Engineer: This site on a Helicobacter thioesterase mixes acidic side chains, exposed hydrophobic strands and a polar stretch near the N-terminus. How does an antibody Fv cover the greasy parts while satisfying the charges and backbone beside them?

The target sequence is: MEDNKEQTNIELMTCTALKSDLCGVILNHTEEEILTKFTPTKQMICDEDNLIHSGFIFNAANYAAMCLVNQPFSVTIGSEVEFLAPLEFEQEMHFVGVIKQSNNKKYEVRVIGNLLDIKIFEATFYIAIFDKQLFKLNFQE

The starting Fv is: VH: QVQLQESGPGLVKPSQTLSLTCTVSGYSITSGFSWNWIRQHPGKGLEWIGYIGPRGSTKYNPSLKSRVTISRDTSKNQFSLKLSSVTAADTAVYYCARGAGPFTYWGQGTLVTVSS VL: DVVMTQSPLSLPVTLGQPASISCRSSQSLLYNGEYNNLEWFQQRPGQSPRLLIYGGSSRLSGVPDRFSGSGSGTDFTLKISRVEAEDVGVYYCYQSLQLPYTFGQGTKLEIK

Predicted complex (target, then binder):
């Protein structure tokens, strides 16, 4: 009689080609939530004042949401986003993602981005689940 | 600022149920992280008891699974531990902690003694 | 269960000298080839545990830079470059890769 040991940090089934210096590192990943750490690189700096371009913050948040859903053939189809404070190069963010609603075709994921314990980013991501045939639809004509 | 504080009786009689509550301020227990109970036996190390997640799912240490329940009251931003059928072996300092991997915030701890 | 083994269990150190604590896990703690689910905690006398290092080597904000963590997979080390009086206490390694989460036995650091 053997019991399977339950694991946290669920094996990824999506986003497997992405690199941690672009999107962040997964610190914890369960069925309910994901925690990532995003460390900006110098290539992400906008200007002389060391501010990080908000598109990279969005990218890291979307990575957290997509990995939490963890479905092959899933795509972010929409989002509602607020950038509440800037991020500087010397600073790191943590993203916490939680599934708010789901069915067999789509997920709604809430993502909060924190600098230390201060919320500086929040978003809702809408992620659709497609079958494999999606890749073959666009070039019949 | 995130703070966690344990409360509950410090003395419990054998065969009774140990009941503790952790009050969380500065962060909503439904917004993320795991909300953990950990204990430290006299002269021994630390033992993870279990957690409750932001959507209310629970995970328990298999060594305690038949006797442990972790629950929450989201309106009070609290989560609680019940450990049934206690013996002297359950005497320990009990901590609540916020985790999701690393335990970044801990309560002060509360000593619970199981004695006749 | 993942077994976490620390050595030494007792570590007397002269003020100002370095200290080193070893932790070995019975299984690799490396997740996705990128992140070690290994943390180091300090527990000063009469206090709650305090996180020092996460991910094997990442120092938490506010932790003095004399503390450093290294290692990967199954073998990890916590180093204190110059021990100060406030460093007295018990140090624990901890894994959060698999349930149940497990701690090492602790290493008691004392000033001799």
């Amino acid at each position: 009689m053997e019991d399977n040991k339950e694991q946290t940090n669920i094996e990824l089934m999506t986003c497997t080609a992405l690199k941690s210096d672009l999107c962040g590192v997964i610190l914890n990943h369960t069925e309910e939530e994901i925690l990532t750490k995003f460390t900006p690189t110098k290539q992400m700096i906008c200007d002389e004042d060391n501010l990080i371009h908000s598109g990279f913050i969005f990218n890291a948040a979307n990575y957290a949401a997509m990995c939490l859903v963890n479905q092959p053939f899933s795509v972010t189809i929409g989002s509602e986003v607020e950038f509440l404070a800037p991020l500087e190069f010397e600073q790191e963010m943590h993203f916490v993602g939680v599934i708010k609603q789901s069915n067999n075709k789509k997920y709604e994921v809430r993502v909060i981005g924190n600098l230390l314990d201060i919320k500086i980013f929040e978003a809702t991501f809408y992620i659709a689940i497609f079958d494999k045939q999606l890749f073959k639809l666009n070039f019949q004509e | 600022q995130v703070q966690l504080q344990e409360s509950g009786p410090g003395l419990v009689k054998p065969s009774q149920t140990l009941s503790l509550t952790c009050t969380v301020s500065g962060y909503s227990i439904t917004s993320g992280f795991s909300w953990n109970w950990i204990r430290q036996h006299p002269g021994k190390g630390l033992e993870w008891i279990g957690y409750i997640g932001p959507r209310g799912s629970t995970k328990y240490n298999p060594s305690l699974k038949s006797r442990v329940t972790i629950s929450r009251d989201t309106s009070k931003n609290q989560f609680s531990l019940k450990l049934s059928s206690v013996t002297a072996a359950d005497t320990a300092v009990y901590y609540c902690a916020r985790g999701a991997g690393p335990f970044t915030y801990w309560g002060q701890g509360t000593l619970v003694t199981v004695s006749s | 269960d993942v077994v976490m083994t620390q050595s030494p269990l007792s570590l007397p150190v002269t003020l100002g000298q370095p200290a080193s604590i070893s932790c070995r896990s019975s299984q690799s703690l490396l997740y996705n080839g990128e992140y070690n689910n290994l943390e180091w905690f300090q527990q000063r006398p009469g206090q709650s545990p305090r996180l020092l290092i996460y991910g094997g080597s990442s120092r938490l904000s506010g932790v003095p830079d004399r503390f450093s963590g290294s290692g990967s997979g199954t073998d990890f080390t916590l180093k204190i470059s110059r021990v100060e009086a406030e460093d007295v206490g018990v140090y624990y390694c901890y894994q959060s890769l698999q349930l149940p989460y497990t701690f090492g036995q602790g290493t008691k650091l004392e000033i001799k």

Analyst: Every structure and outcome here is computed, and none is a measurement. Numbering runs sequentially along each chain, without an antibody scheme. Binder residues are marked heavy or light, and unmarked residues are the target's.

Engineer: The first trial is heavy S57->H with light L97->G. The serine hydrogen-bonds to E32, and the leucine makes a backbone hydrogen bond with T8. Is predicted affinity better than at the start?

Analyst: No, far poorer. No reliable pose emerges. Histidine may crowd E32, or glycine may loosen light CDR3.

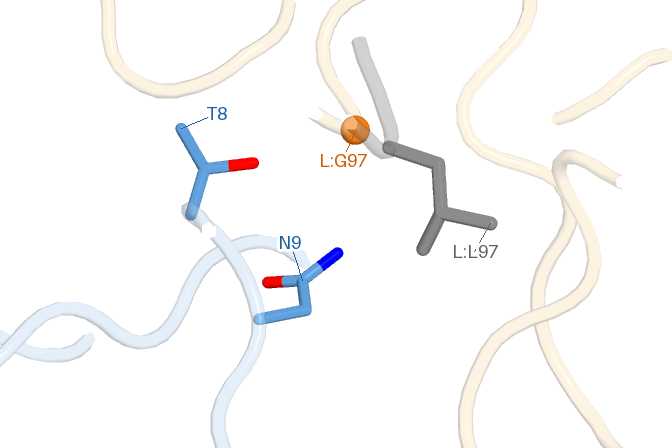
Light L97->G near target T8 and N9, with the old side chain gray, the new one orange and target residues blue. Only one of the repeated predictions is pictured each time, with dashes for its possible hydrogen bonds; the text counts only contacts that most of the models share.

Engineer: Heavy T30->A and light S96->D replace residues that graze K100 and T8, respectively. Would they hurt modelled binding?

Analyst: Yes, badly, and the pose becomes uncertain. Such faint contacts don't explain the loss.

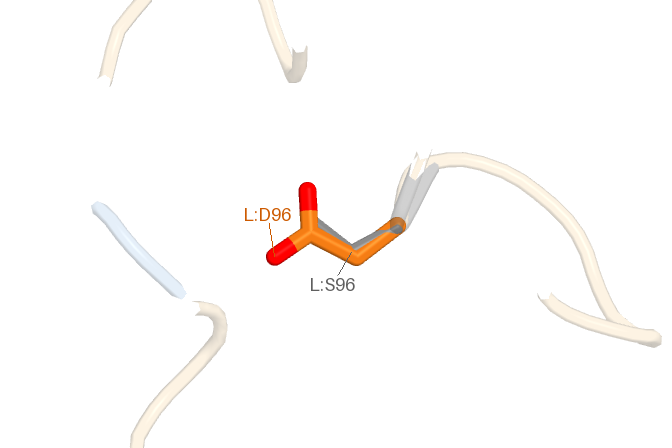
Light S96->D laid onto the earlier pose, with no target residue close enough to draw.

Engineer: Light S58 brushes K37, and light L97 has its backbone bond with T8. Do light S58->D and L97->F strengthen predicted binding?

Analyst: Yes, and this becomes the incumbent. The aspartate forms a salt bridge with K37, while the phenylalanine rests against Q7 and keeps a backbone bond with T8. Light E34 also bonds to S20. Charge pairing and added packing could both contribute.

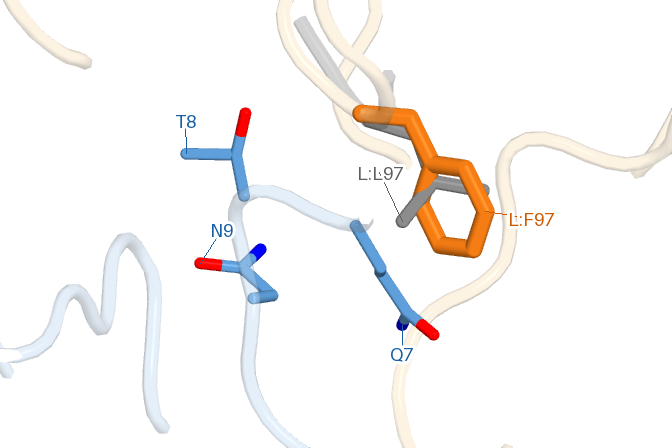
Light L97->F beside target Q7, T8 and N9.

Engineer: Heavy F33 covers V96 and makes a backbone bond with E33, while heavy P54 lies against E32, E33 and V98. Do heavy F33->V and P54->I weaken or strengthen modelled binding?

Analyst: They weaken it sharply, leaving no dependable pose. Both replacements are hydrophobic, so shape is the likelier problem.

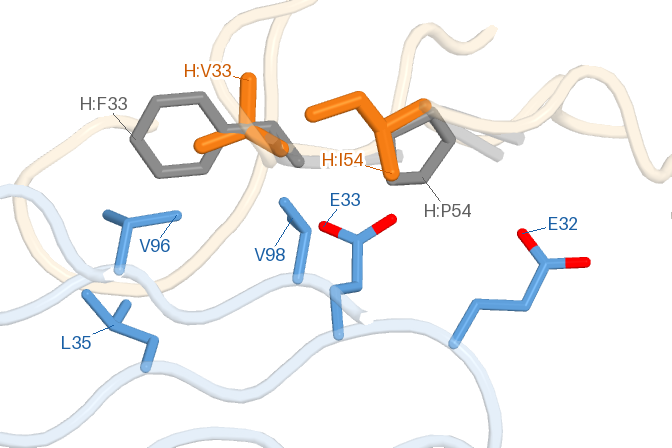
Heavy F33->V and P54->I near target E32, E33, V96 and V98.

Engineer: Next come heavy F33->Y, heavy P102->I and light F97->R. The old residues pack against V96, H94 and Q7, respectively. Is predicted affinity better than the incumbent's?

Analyst: Yes, and all three carry forward. Tyrosine keeps the V96 and E33 contacts, isoleucine reaches L27, and arginine hydrogen-bonds to the T8 backbone. Heavy A100 gains L35 as heavy F103 loses it and H94. Covering the leucines and satisfying backbone may help, but no mutation is isolated.

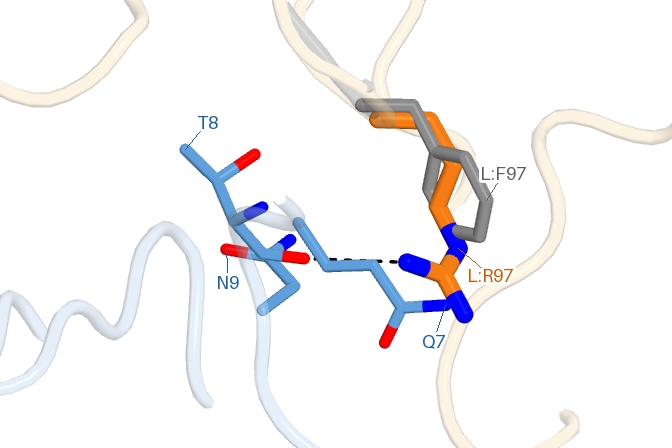
Light F97->R beside target Q7, T8 and N9.

Engineer: Heavy G32 skims E33, V96 and V98, and heavy Y51 skims T30. Would heavy G32->F and Y51->L hurt predicted binding?

Analyst: No, likely no real effect, so the incumbent stays. The new ring spreads over V96 to V98 and R110 to I112, but the leucine finds no steady partner and heavy A100 loses N28. Gains and losses may cancel.

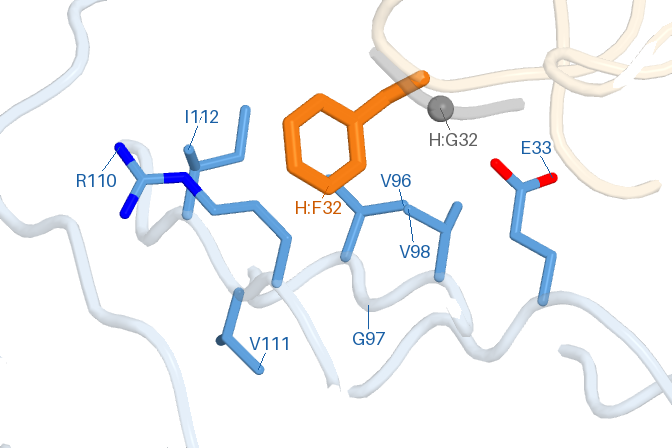
Heavy G32->F with target V96 to V98 and R110 to I112.

Engineer: Heavy Y33 holds V96 and E33, and heavy S57 bonds to E32. Do heavy Y33->N and S57->W strengthen modelled binding?

Analyst: No, it gets much weaker. Asparagine keeps the E33 backbone bond but uncovers V96. Tryptophan lies against E31 and E32 without the hydrogen bond. Each patch seems to get the chemistry that suits the other.

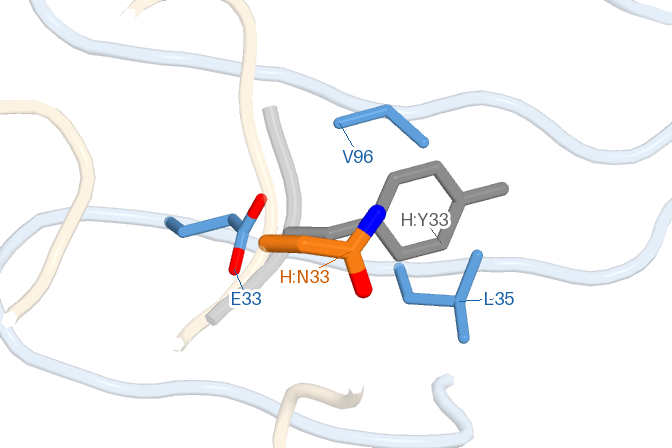
Heavy Y33->N near target E33, L35 and V96.

Engineer: Consider heavy S31->D, heavy P54->V and light Y35->F. The serine grazes V98, the proline meets E32, E33 and V98, and the tyrosine covers V25 and L27. Is predicted binding weaker or stronger?

Analyst: Neither; it's steady, and the incumbent stays. Aspartate reaches I112, and valine retains only V98. Phenylalanine keeps both of the tyrosine's contacts, suggesting that the ring matters more than the hydroxyl.

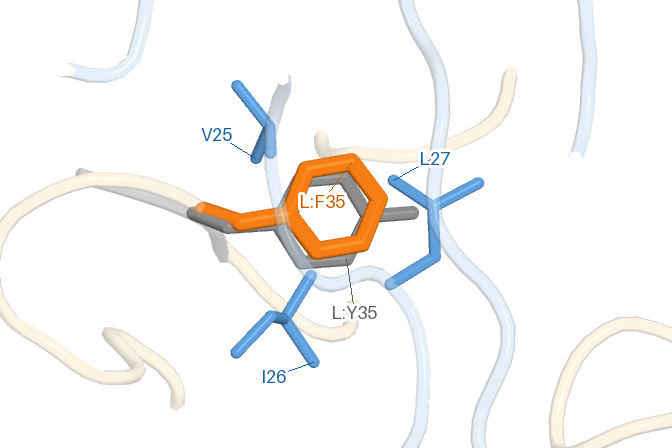
Light Y35->F beside target V25, I26 and L27.

Engineer: What about heavy Y33->R with heavy S57->W, again changing the partners of V96 and E32? Is predicted affinity better?

Analyst: No, far poorer, and the pose changes. Arginine pairs with E31 and bonds to the L68 backbone, while tryptophan meets E11. The new salt bridge apparently cannot replace the original fit. Both trials with this tryptophan also remove the heavy Y33 ring, so the blame is unresolved.

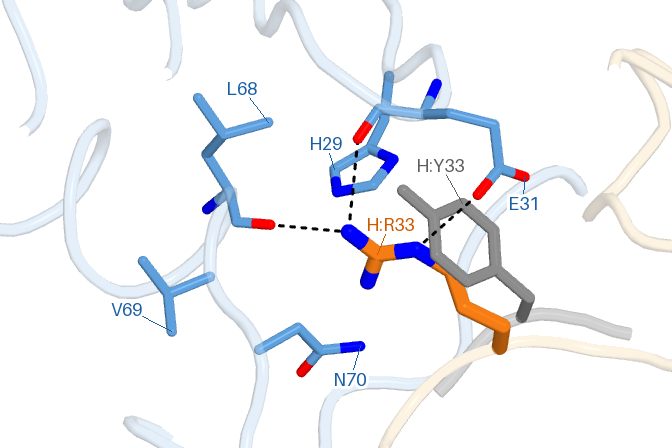
Heavy Y33->R near target E31 and L68, with the old binder laid onto the new pose.

Engineer: Heavy S34 and G56 lightly touch E33 and E32, and light L99 sits against E6 and T8. Would heavy S34->A, heavy G56->P and light L99->G hurt?

Analyst: Yes, they're predicted to. Alanine still grazes E33, proline has no steady contact, and glycine only skims Q7 and T8. Heavy K59 loses its E6 salt bridge, though heavy R55 gains one with E32. Losing the leucine may leave the N-terminal stretch unsupported.

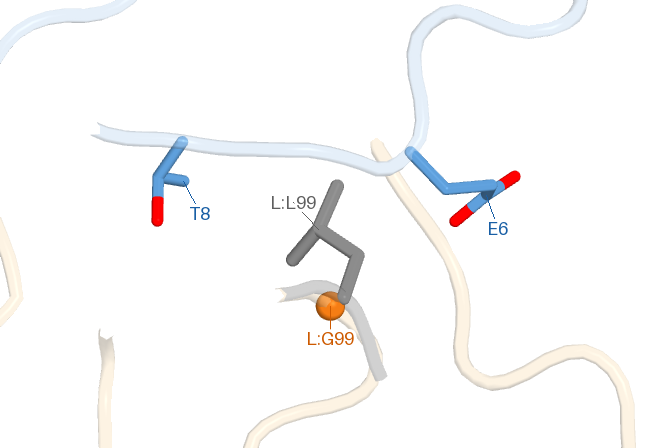
Light L99->G near target E6 and T8.

Engineer: Heavy Y33 covers V96, light R97 bonds to T8, and light L99 touches E6 and T8. Do heavy Y33->F, light R97->L and light L99->P strengthen modelled binding?

Analyst: No, it gets far weaker, with no trustworthy pose. The first two mutations restore starting residues, so suspicion falls on proline constraining the loop, though it isn't tested alone.

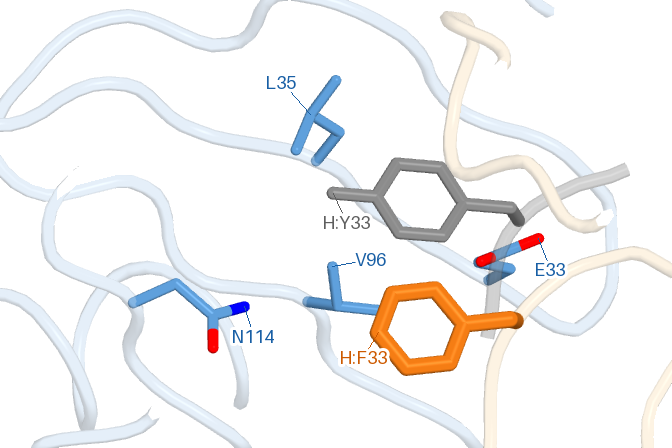
Heavy Y33->F near target E33, L35, V96 and N114.

Engineer: Heavy Y27 has no steady target contact, and light Y101 rests on T8. Do heavy Y27->T and light Y101->W weaken or strengthen predicted binding?

Analyst: They weaken it. Tryptophan adds a hydrogen bond to T8, but light R97 loses one there. The larger ring may displace its neighbor, or threonine may support heavy CDR1 less well.

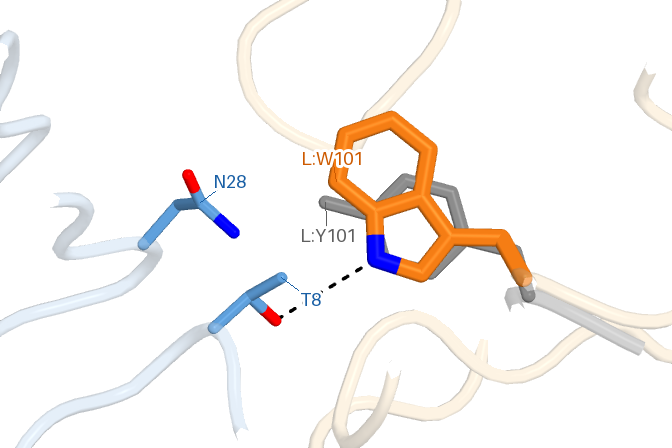
Light Y101->W near target T8 and N28.

Engineer: Take heavy Y51->D, heavy S57->A and light L99->I. The old residues graze T30, bond to E32, and cover E6 and T8, respectively. Is predicted affinity better?

Analyst: No, poorer. Aspartate finds no steady partner, alanine cannot supply the E32 side-chain bond, and isoleucine keeps only E6. The heavy K59 salt bridge also goes. Several small losses probably add up.

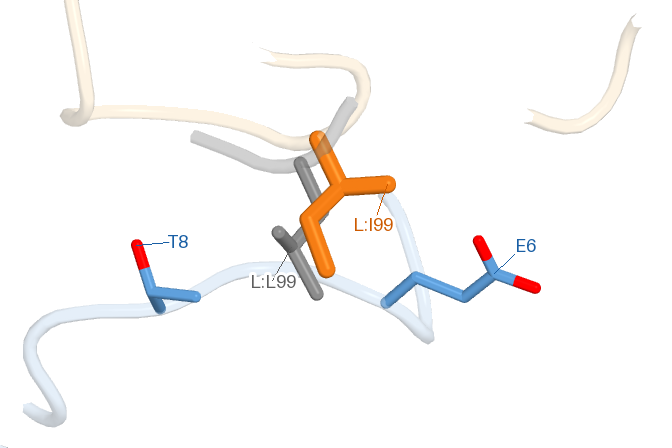
Light L99->I near target E6 and T8.

Engineer: Heavy G101 brushes N28, and light Y35 covers V25 and L27. Would heavy G101->L and light Y35->R hurt modelled binding?

Analyst: Yes, severely. Leucine reaches L27 and N28, but heavy A100 loses N28 and L35. Arginine gives up V25 and puts positive charge near K37. Crowding and repulsion are both plausible.

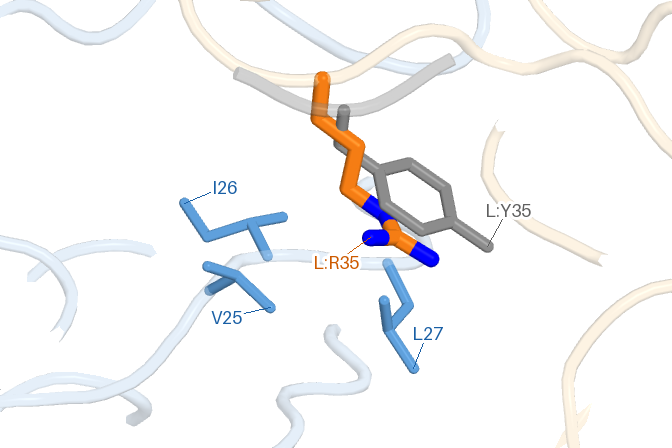
Light Y35->R beside target V25, I26 and L27.

Engineer: Heavy S31 and Y51 graze V98 and T30, and heavy P54 meets E32, E33 and V98. Do heavy S31->T, Y51->S and P54->F strengthen predicted binding?

Analyst: No, it gets much weaker and no pose is convincing. With valine tolerated at heavy 54, but isoleucine and phenylalanine both in large losses, space there may be limited.

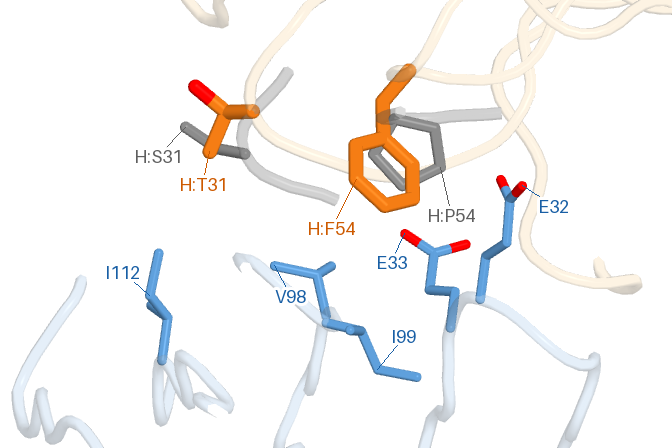
Heavy P54->F and S31->T near target E32, E33, V98 and I112.

Engineer: Light Y31 packs against N9, I10 and I26, and light N37 bonds to N9 and the L27 backbone. Do light Y31->K and N37->V weaken or strengthen modelled binding?

Analyst: They weaken it greatly. Lysine keeps a bond to the I10 backbone but loses the packing, and valine forms neither of the asparagine's bonds. Light S96 and R97 also release T8, suggesting that these loops support each other.

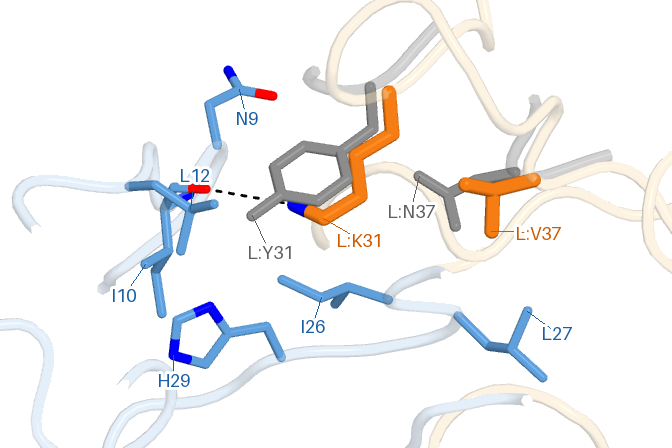
Light Y31->K and N37->V near target N9, I10, I26 and L27.

Engineer: Heavy A100 touches N28 and L35, and light E34 bonds to S20. Do heavy A100->V and light E34->Q give better predicted affinity?

Analyst: Yes, and both are kept. Valine adds E33 to the alanine's contacts, and heavy S34 now bonds to E33 too. Glutamine only grazes S20 and V25. Snugger filling may explain the gain, though removing a charge could also help.

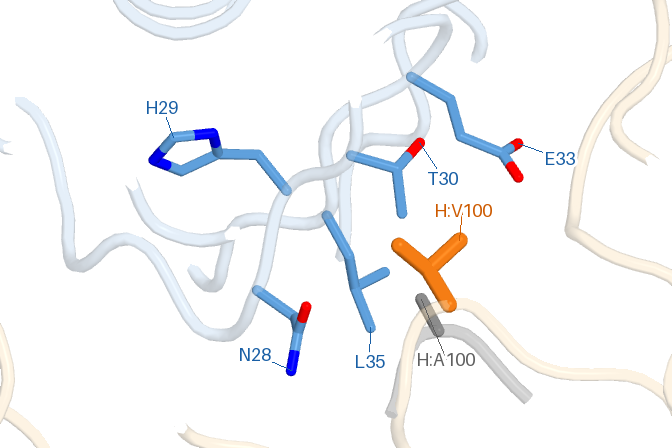
Heavy A100->V among target N28, E33 and L35.

Engineer: Which design is best overall?

Analyst: That one, predicted to bind far better than the start, with a confident interface. It carries heavy F33->Y, A100->V and P102->I, plus light E34->Q, S58->D and L97->R.

Its sequence is: VH: QVQLQESGPGLVKPSQTLSLTCTVSGYSITSGYSWNWIRQHPGKGLEWIGYIGPRGSTKYNPSLKSRVTISRDTSKNQFSLKLSSVTAADTAVYYCARGVGIFTYWGQGTLVTVSS VL: DVVMTQSPLSLPVTLGQPASISCRSSQSLLYNGQYNNLEWFQQRPGQSPRLLIYGGSDRLSGVPDRFSGSGSGTDFTLKISRVEAEDVGVYYCYQSRQLPYTFGQGTKLEIK

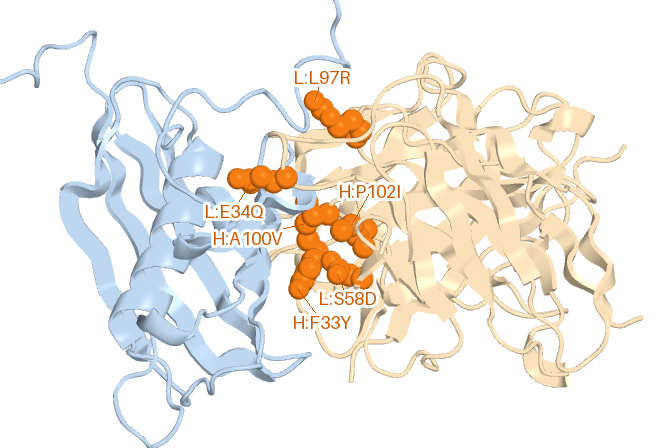
The final complex, with the target pale blue, the binder pale orange and side chains that differ from the start as orange spheres.

Engineer: So what does this target want from a binder?

Analyst: Mutations came in groups, so each preference is an inference. The predictions favor aromatic rings at heavy 33 over V96, light 31 over N9 and I26, and light 35 over V25 and L27. They favor moderate aliphatic side chains at heavy 100 and 102 against L35 and L27, and leucine at light 99 against T8.

Around that packing, they favor compact heavy P54, a small hydrogen-bond donor at heavy 57 for E32, and aspartate at light 58 for K37. Light N37 and R97 satisfy target backbone at L27 and around T8 and N9.

They disfavor stripping those rings, adding bulk at heavy 54, 57 or 101, putting glycine or proline at light 99, and bringing positive charge near K37.